Researcher: A proline flanked by acidic residues marks this site on the minor capsid protein, and the binder is a nanobody.

The target sequence is: MCNQNIILKLKVEDPDDIYGESTDFDEIKLDNCVVHARTVYEGSNNNRQIVSNATVMLYSGITTPFIELTKDHLGSKVEYNGIEYTLTNISEDRDPFSNEIYQYKLGVI

The starting nanobody is: QLQLVESGGGLVQAGGSMRLSCAASRNIGYLEMGWHRQAPGKQRELVAKIHYDITDYADSVKGRFTISRDNTKNTVYLQMNSLKVEDTAVYYCAAFFYSREKEYWGQGTQVTVSS

The two are predicted to dock like this:
Amino acid sequence: MCNQNIILKLKVEDPDDIYGESTDFDEIKLDNCVVHARTVYEGSNNNRQIVSNATVMLYSGITTPFIELTKDHLGSKVEYNGIEYTLTNISEDRDPFSNEIYQYKLGVI
Amino acid sequence: QLQLVESGGGLVQAGGSMRLSCAASRNIGYLEMGWHRQAPGKQRELVAKIHYDITDYADSVKGRFTISRDNTKNTVYLQMNSLKVEDTAVYYCAAFFYSREKEYWGQGTQVTVSS
Repeated sequence: MCNQNIILKLKVEDPDDIYGESTDFDEIKLDNCVVHARTVYEGSNNNRQIVSNATVMLYSGITTPFIELTKDHLGSKVEYNGIEYTLTNISEDRDPFSNEIYQYKLGVI
Repeated sequence: QLQLVESGGGLVQAGGSMRLSCAASRNIGYLEMGWHRQAPGKQRELVAKIHYDITDYADSVKGRFTISRDNTKNTVYLQMNSLKVEDTAVYYCAAFFYSREKEYWGQGTQVTVSS
């Protein structure tokens, strides 16, 4: 069931930046996502540390809005349940007949 | 600076159709794009807007007008059907970049609907 919401802070550029050096964020609420948030412990028994990450699934025709994502959007921010993650991986799945994207799997840390 | 240029306006009979185009000088895929109009003696009003795949329309045009975009051409369209004399106005293309609260406006194109 795709009933979770995130705030995507999409990495964009200032339309007036003639040098291409600006980094700005366009904040968008995405509805009807799936979020698998994990807390992972790394290290030895006496020196464990917490590494939080999540996988966010976006589905064409369900997630609203459905935004085209490319490698240029790595470094975008994702907020879920008060935690801000950085988008580090984008995997796309395409319908093999139409070649249209039907889902994204986002790795965030 | 982002530039917006409208085209497609002119004279049309009531009940007719017309398509406006707004060509942008660079990528507009992340901007909220919109069409506004101003009739003589009236305030400029929002007609339609699009941000990603989310659209919104003024009540007076719902069911008759359709906003769309083609990001490969940096172009936004307004398909106007079942035109009424009340739709007569100068139509402006607008872009809004919320991150910096910047607005960009075209020069406008006249649409005249005759009875």

Modeller: That proline is target P15, which binder CDR1 and CDR3 both contact, while CDR2 lies near target D26 and P65. Every structure and binding effect here is computed rather than measured. Numbering is sequential along each chain, with no antibody scheme.

Researcher: Should I prioritize R26L/R100K when choosing binders to make?

Modeller: No, predicted binding falls. In CDR1, R26 hydrogen-bonds to the backbone of target P15, and in CDR3, R100 forms salt bridges with target D14 and D24. The mutant cannot be placed reliably, so its contacts are unknown.

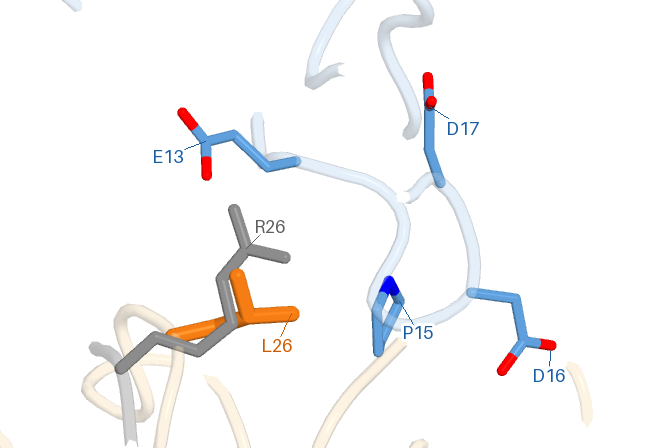
R26L is shown near target E13, P15, D16 and D17, with the old side chain gray, the new one orange and target residues blue. These views use one predicted model apiece and draw its polar contacts as dashes; the text goes by what most predictions agree on, which may be fewer bonds.

Researcher: Imagine the start with only H51R. How does affinity compare?

Modeller: Predicted affinity is much higher, and this becomes the working design. In CDR2, histidine's hydrogen bond to target D26 becomes a salt bridge, and arginine also bonds to the target's E27 backbone. Its charge and reach probably suit this acidic strand.

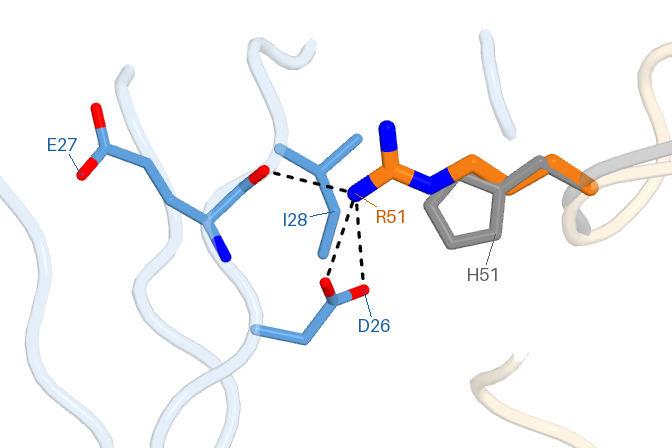
H51R is shown with target D26, E27 and I28.

Researcher: Does N27H/I54L reduce affinity?

Modeller: No, predicted affinity increases, and both edits carry forward. Binder position 27 gives up a marginal contact with target E13, while position 54 still rests against target P65. Leucine may fit there better, but neither edit can be credited alone.

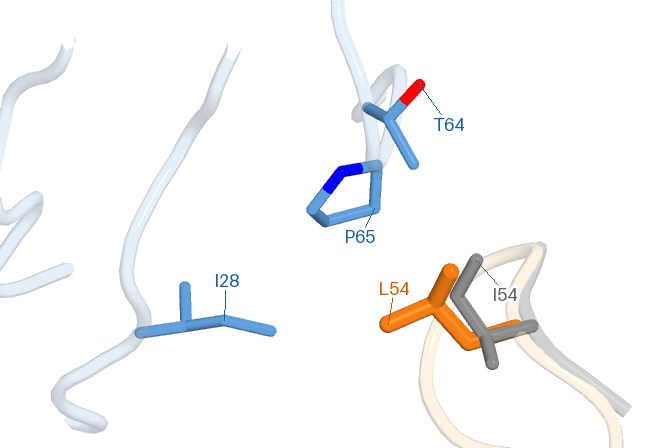
I54L is shown with target I28, T64 and P65.

Researcher: Is R51M/L54K worth prioritizing?

Modeller: No, predicted binding falls sharply, and no dependable pose emerges. Methionine cannot form a salt bridge with target D26, and lysine brings charge to a nonpolar contact with target P65. Either could contribute.

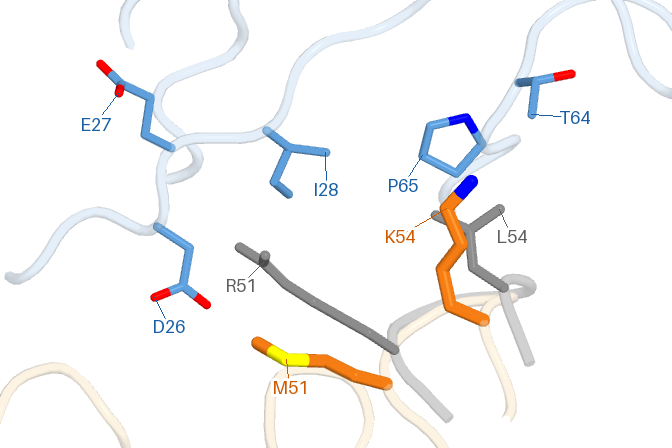
R51M/L54K is shown with target D26, E27, I28 and P65.

Researcher: Suppose the only edit is R51H. How does that compare?

Modeller: Predicted affinity is much lower. Histidine hydrogen-bonds to target D26 but loses the salt bridge and the contacts with target E27 and I28, reinforcing the case for a long, positive side chain.

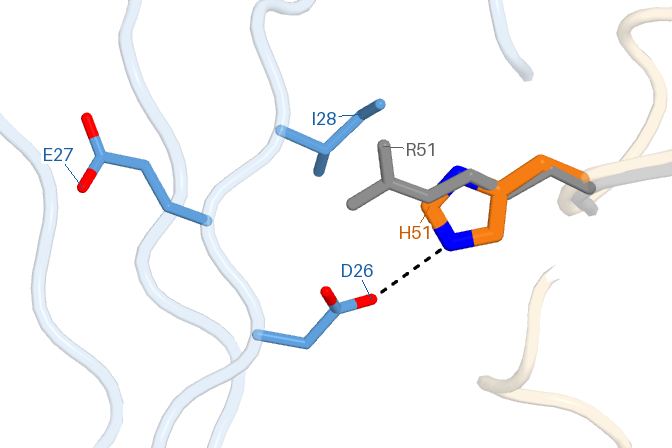
R51H is shown with target D26, E27 and I28.

Researcher: Does F97V/R100K weaken binding?

Modeller: Yes, predicted affinity decreases. Binder F97 lies across target V12, D14, P15 and D24, whereas the smaller valine only grazes P15. Lysine keeps the bridge to target D14 but loses D24, so both edits are suspects.

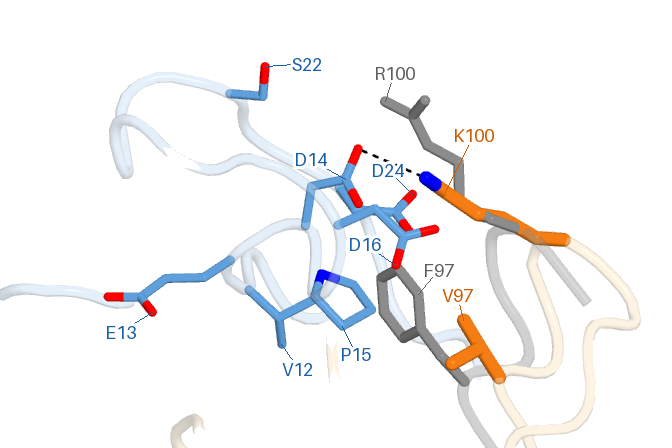
F97V/R100K is shown with target V12, D14, P15 and D24.

Researcher: Should I prioritize R100K by itself?

Modeller: No, predicted binding falls, although lysine still bridges target D14 and D24. Arginine's broad charged tip may fit better, but contacts also shift elsewhere and leave the cause unclear.

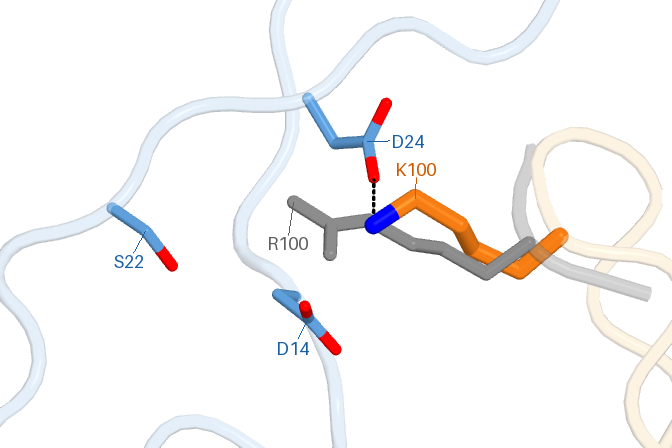
R100K is shown with target D14, S22 and D24.

Researcher: Picture the working design with just R26K. Where does affinity land?

Modeller: It is predicted to be comparable, and arginine stays. Lysine keeps the bond to the target's P15 backbone while losing the working design's salt bridge to target E13 and backbone bond to target D17. Those lost contacts therefore seem dispensable.

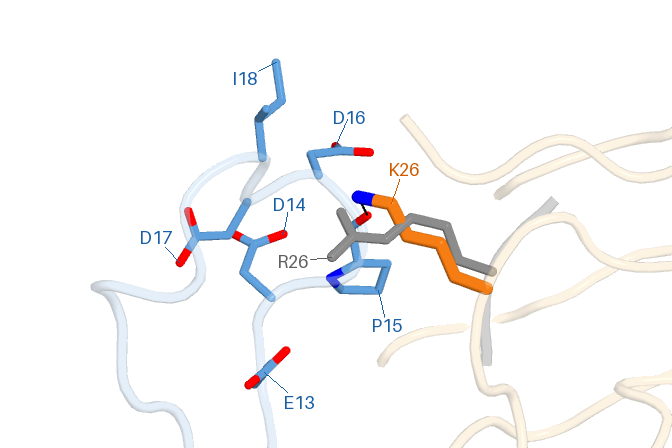
R26K is shown with target E13, P15 and D17.

Researcher: Does Y104W cost affinity?

Modeller: Yes, computed affinity decreases. At this CDR3 position, either ring sits against target P15 and D16 and hydrogen-bonds to D16. Tryptophan's bulk may disturb its neighbours, since binder F97 loses touch with target D14.

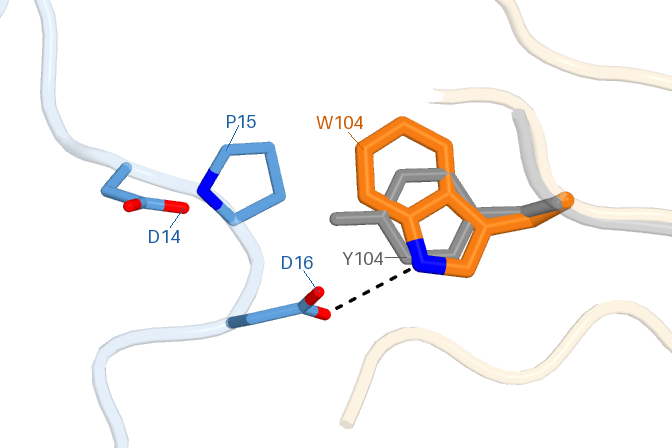
Y104W is shown with target D14, P15 and D16.

Researcher: Does L31F/R100K deserve priority?

Modeller: No, predicted binding falls. In CDR1, phenylalanine reaches target P15 where leucine has no stable contact, but lysine loses the bridge to target D14. R100K is unfavorable alone, so the effect of L31F remains unresolved.

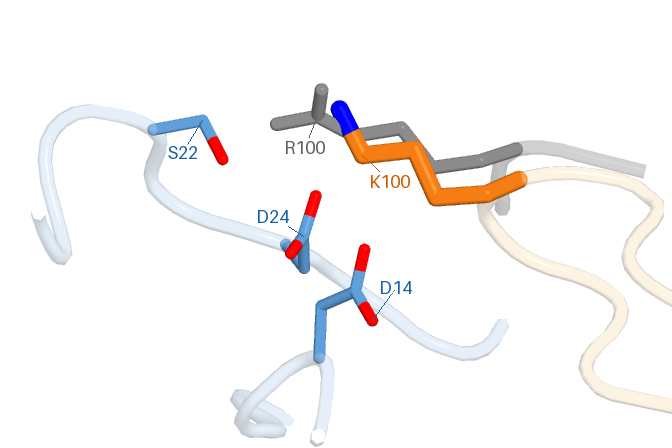
R100K is shown with target D14, S22 and D24.

Researcher: How would a mutant with R26T/Y30I compare?

Modeller: Its predicted affinity is lower. Threonine still touches target P15 but loses arginine's polar contacts. Isoleucine keeps target V12 but drops tyrosine's hydrogen bond to the target's E13 backbone. Together they probably loosen CDR1's hold on this loop.

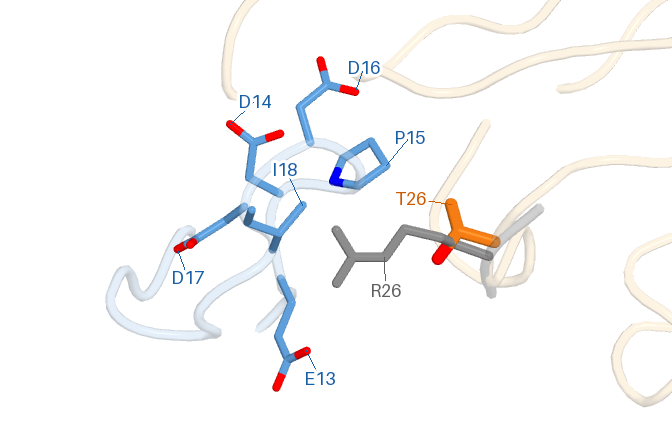
R26T is shown with target E13, P15 and D17.

Researcher: Does R26V/Y52W reduce affinity?

Modeller: Yes, predicted affinity drops steeply. Valine only brushes target P15. In CDR2, tryptophan keeps tyrosine's nonpolar contacts with target L10, I28 and I67 and adds P65, but loses the hydrogen bond to target D26. Binder R51 also loses target E27 and I28, which may reflect crowding, though neither edit is isolated.

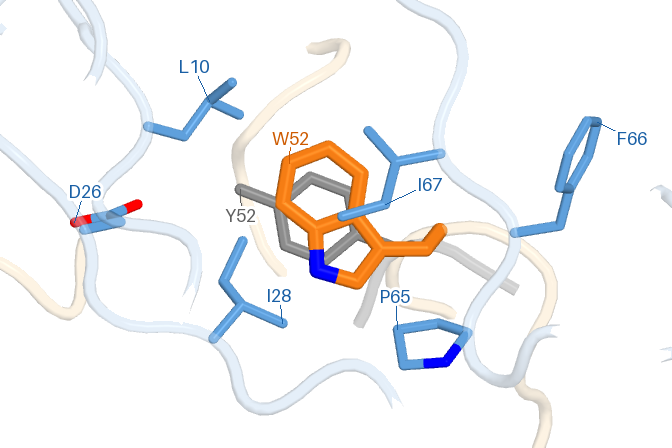
Y52W is shown with target L10, D26, I28, P65 and I67.

Researcher: Should S99T be a priority?

Modeller: No, predicted binding falls. This CDR3 serine hydrogen-bonds to target D24, whereas threonine leans against D24 and bonds to the target's F25 backbone. Its branched shape may suit the loop less well, but the contacts don't settle it.

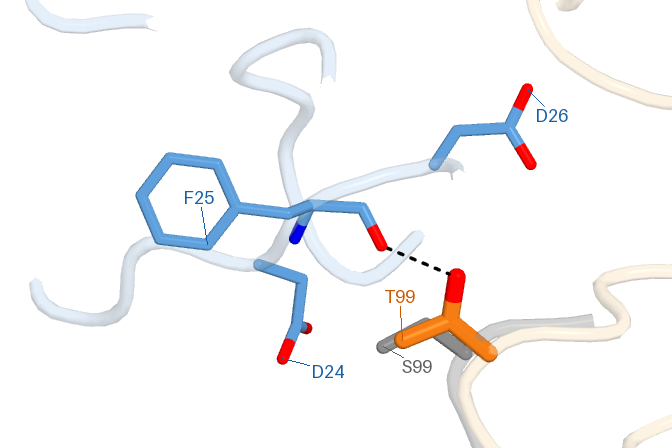
S99T is shown with target D24, F25 and D26.

Researcher: Imagine F97Y/R100K instead. How does affinity compare?

Modeller: It is predicted to be lower. Tyrosine hydrogen-bonds to target D24 and keeps P15 but loses V12 and D14, while lysine retains the salt bridges. R100K alone could account for the decline.

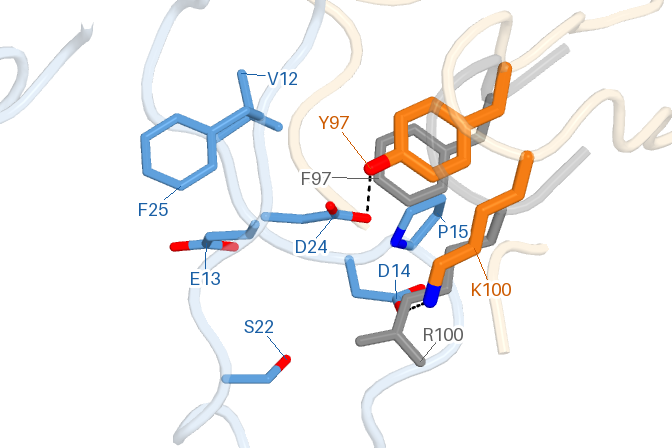
F97Y/R100K is shown with target V12, D14, P15 and D24.

Researcher: Does D53T/R100Y lower affinity?

Modeller: Yes, predicted affinity decreases greatly. Binder D53 touches target P65 and hydrogen-bonds to the target's F66 backbone, and tyrosine cannot replace the charge of binder R100. The mutant's placement is too uncertain to show which contacts survive.

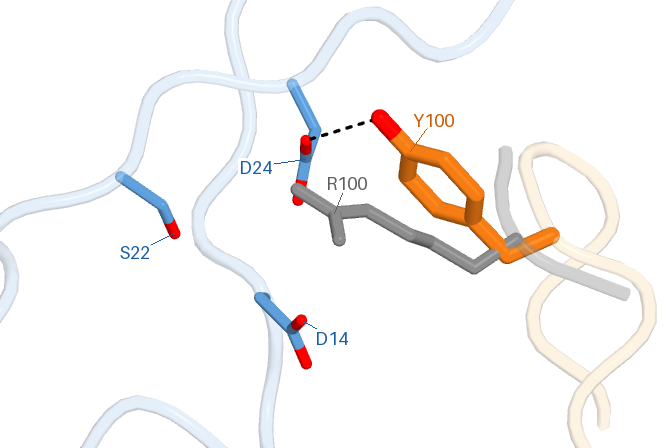
R100Y is shown with target D14, S22 and D24.

Researcher: Should I prioritize S99P/K102N?

Modeller: Yes, predicted binding rises, and both edits join the working design. Proline trades serine's hydrogen bond for close contact with target D24 and D26. Asparagine gives up lysine's salt bridges to target D14 and D16, only skimming D16. Proline may steady CDR3, but the edits are not separated, and binder Y30 also shifts its contacts toward target L10 and H73.

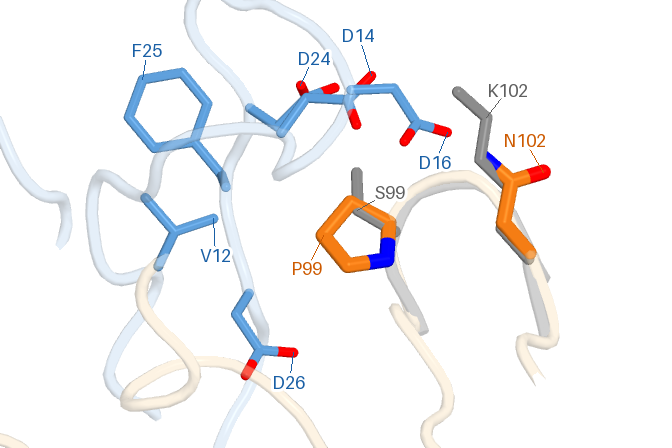
S99P/K102N is shown with target D14, D16, D24 and D26.

Researcher: Suppose that design differs only by R100Y. How does it compare?

Modeller: Predicted affinity is lower. Tyrosine touches target D14 and D24, but a neutral hydrogen bond replaces the salt bridge to D24. That aspartate seems to prefer arginine's combination of charge and shape.

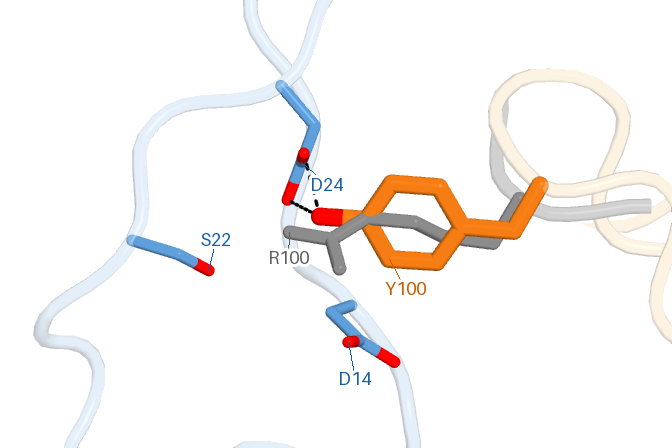
R100Y is shown with target D14, S22 and D24.

Researcher: Does Y30F/L54E reduce affinity?

Modeller: Yes, the predicted loss is large. Lacking the hydroxyl, phenylalanine loses the bond to target H73, and it also leaves target L10. Glutamate still meets target P65, but sets a negative charge against a nonpolar ring on an acidic target. Either change could be responsible.

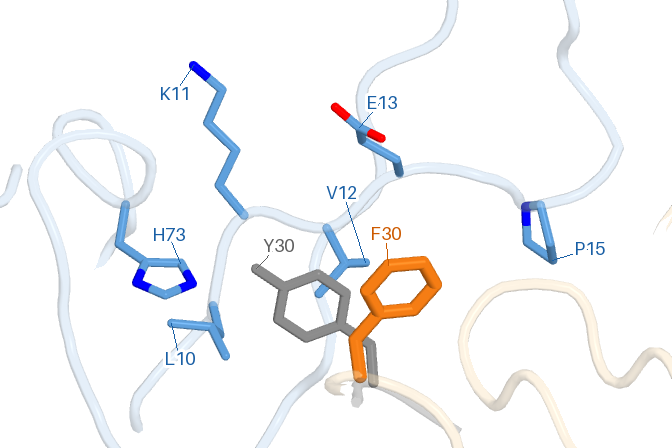
Y30F is shown with target L10, V12, E13 and H73.

Researcher: Which design ranks highest overall?

Modeller: The one carrying N27H/H51R/I54L/S99P/K102N. It is predicted to bind far better than the start, with a confidently modelled interface.

Its sequence is: QLQLVESGGGLVQAGGSMRLSCAASRHIGYLEMGWHRQAPGKQRELVAKIRYDLTDYADSVKGRFTISRDNTKNTVYLQMNSLKVEDTAVYYCAAFFYPRENEYWGQGTQVTVSS

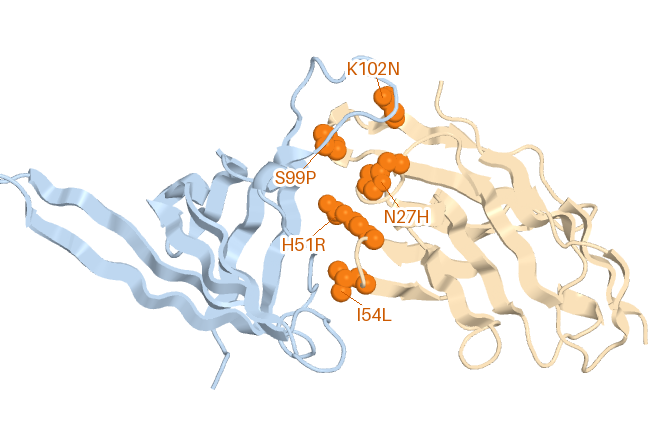
The final complex is shown with the target pale blue, the binder pale orange and side chains that differ from the start as orange spheres.

Researcher: What does this target want from a binder?

Modeller: The predictions favor arginine at binder positions 51 and 100, facing target D26 and D24 respectively. They favor keeping the binder's aromatic contacts: F97 and Y104 around target P15, Y30 reaching target H73, and Y52 on the nonpolar patch of target L10, I28 and I67. Binder position 26 accepts arginine or lysine for bonding to the target's P15 backbone. Binder D53 and L54 beside target P65, and binder P99 against the acidic strand, also belong to the favored set, though their support, like that for Y30, Y52 and F97, comes from paired edits.

The predictions argue against histidine at binder position 51, lysine or tyrosine at 100, threonine at 99 and tryptophan at 104, and less certainly against either charge at 54. Even on this acidic surface, they favor a well-fitting side chain over positive charge alone.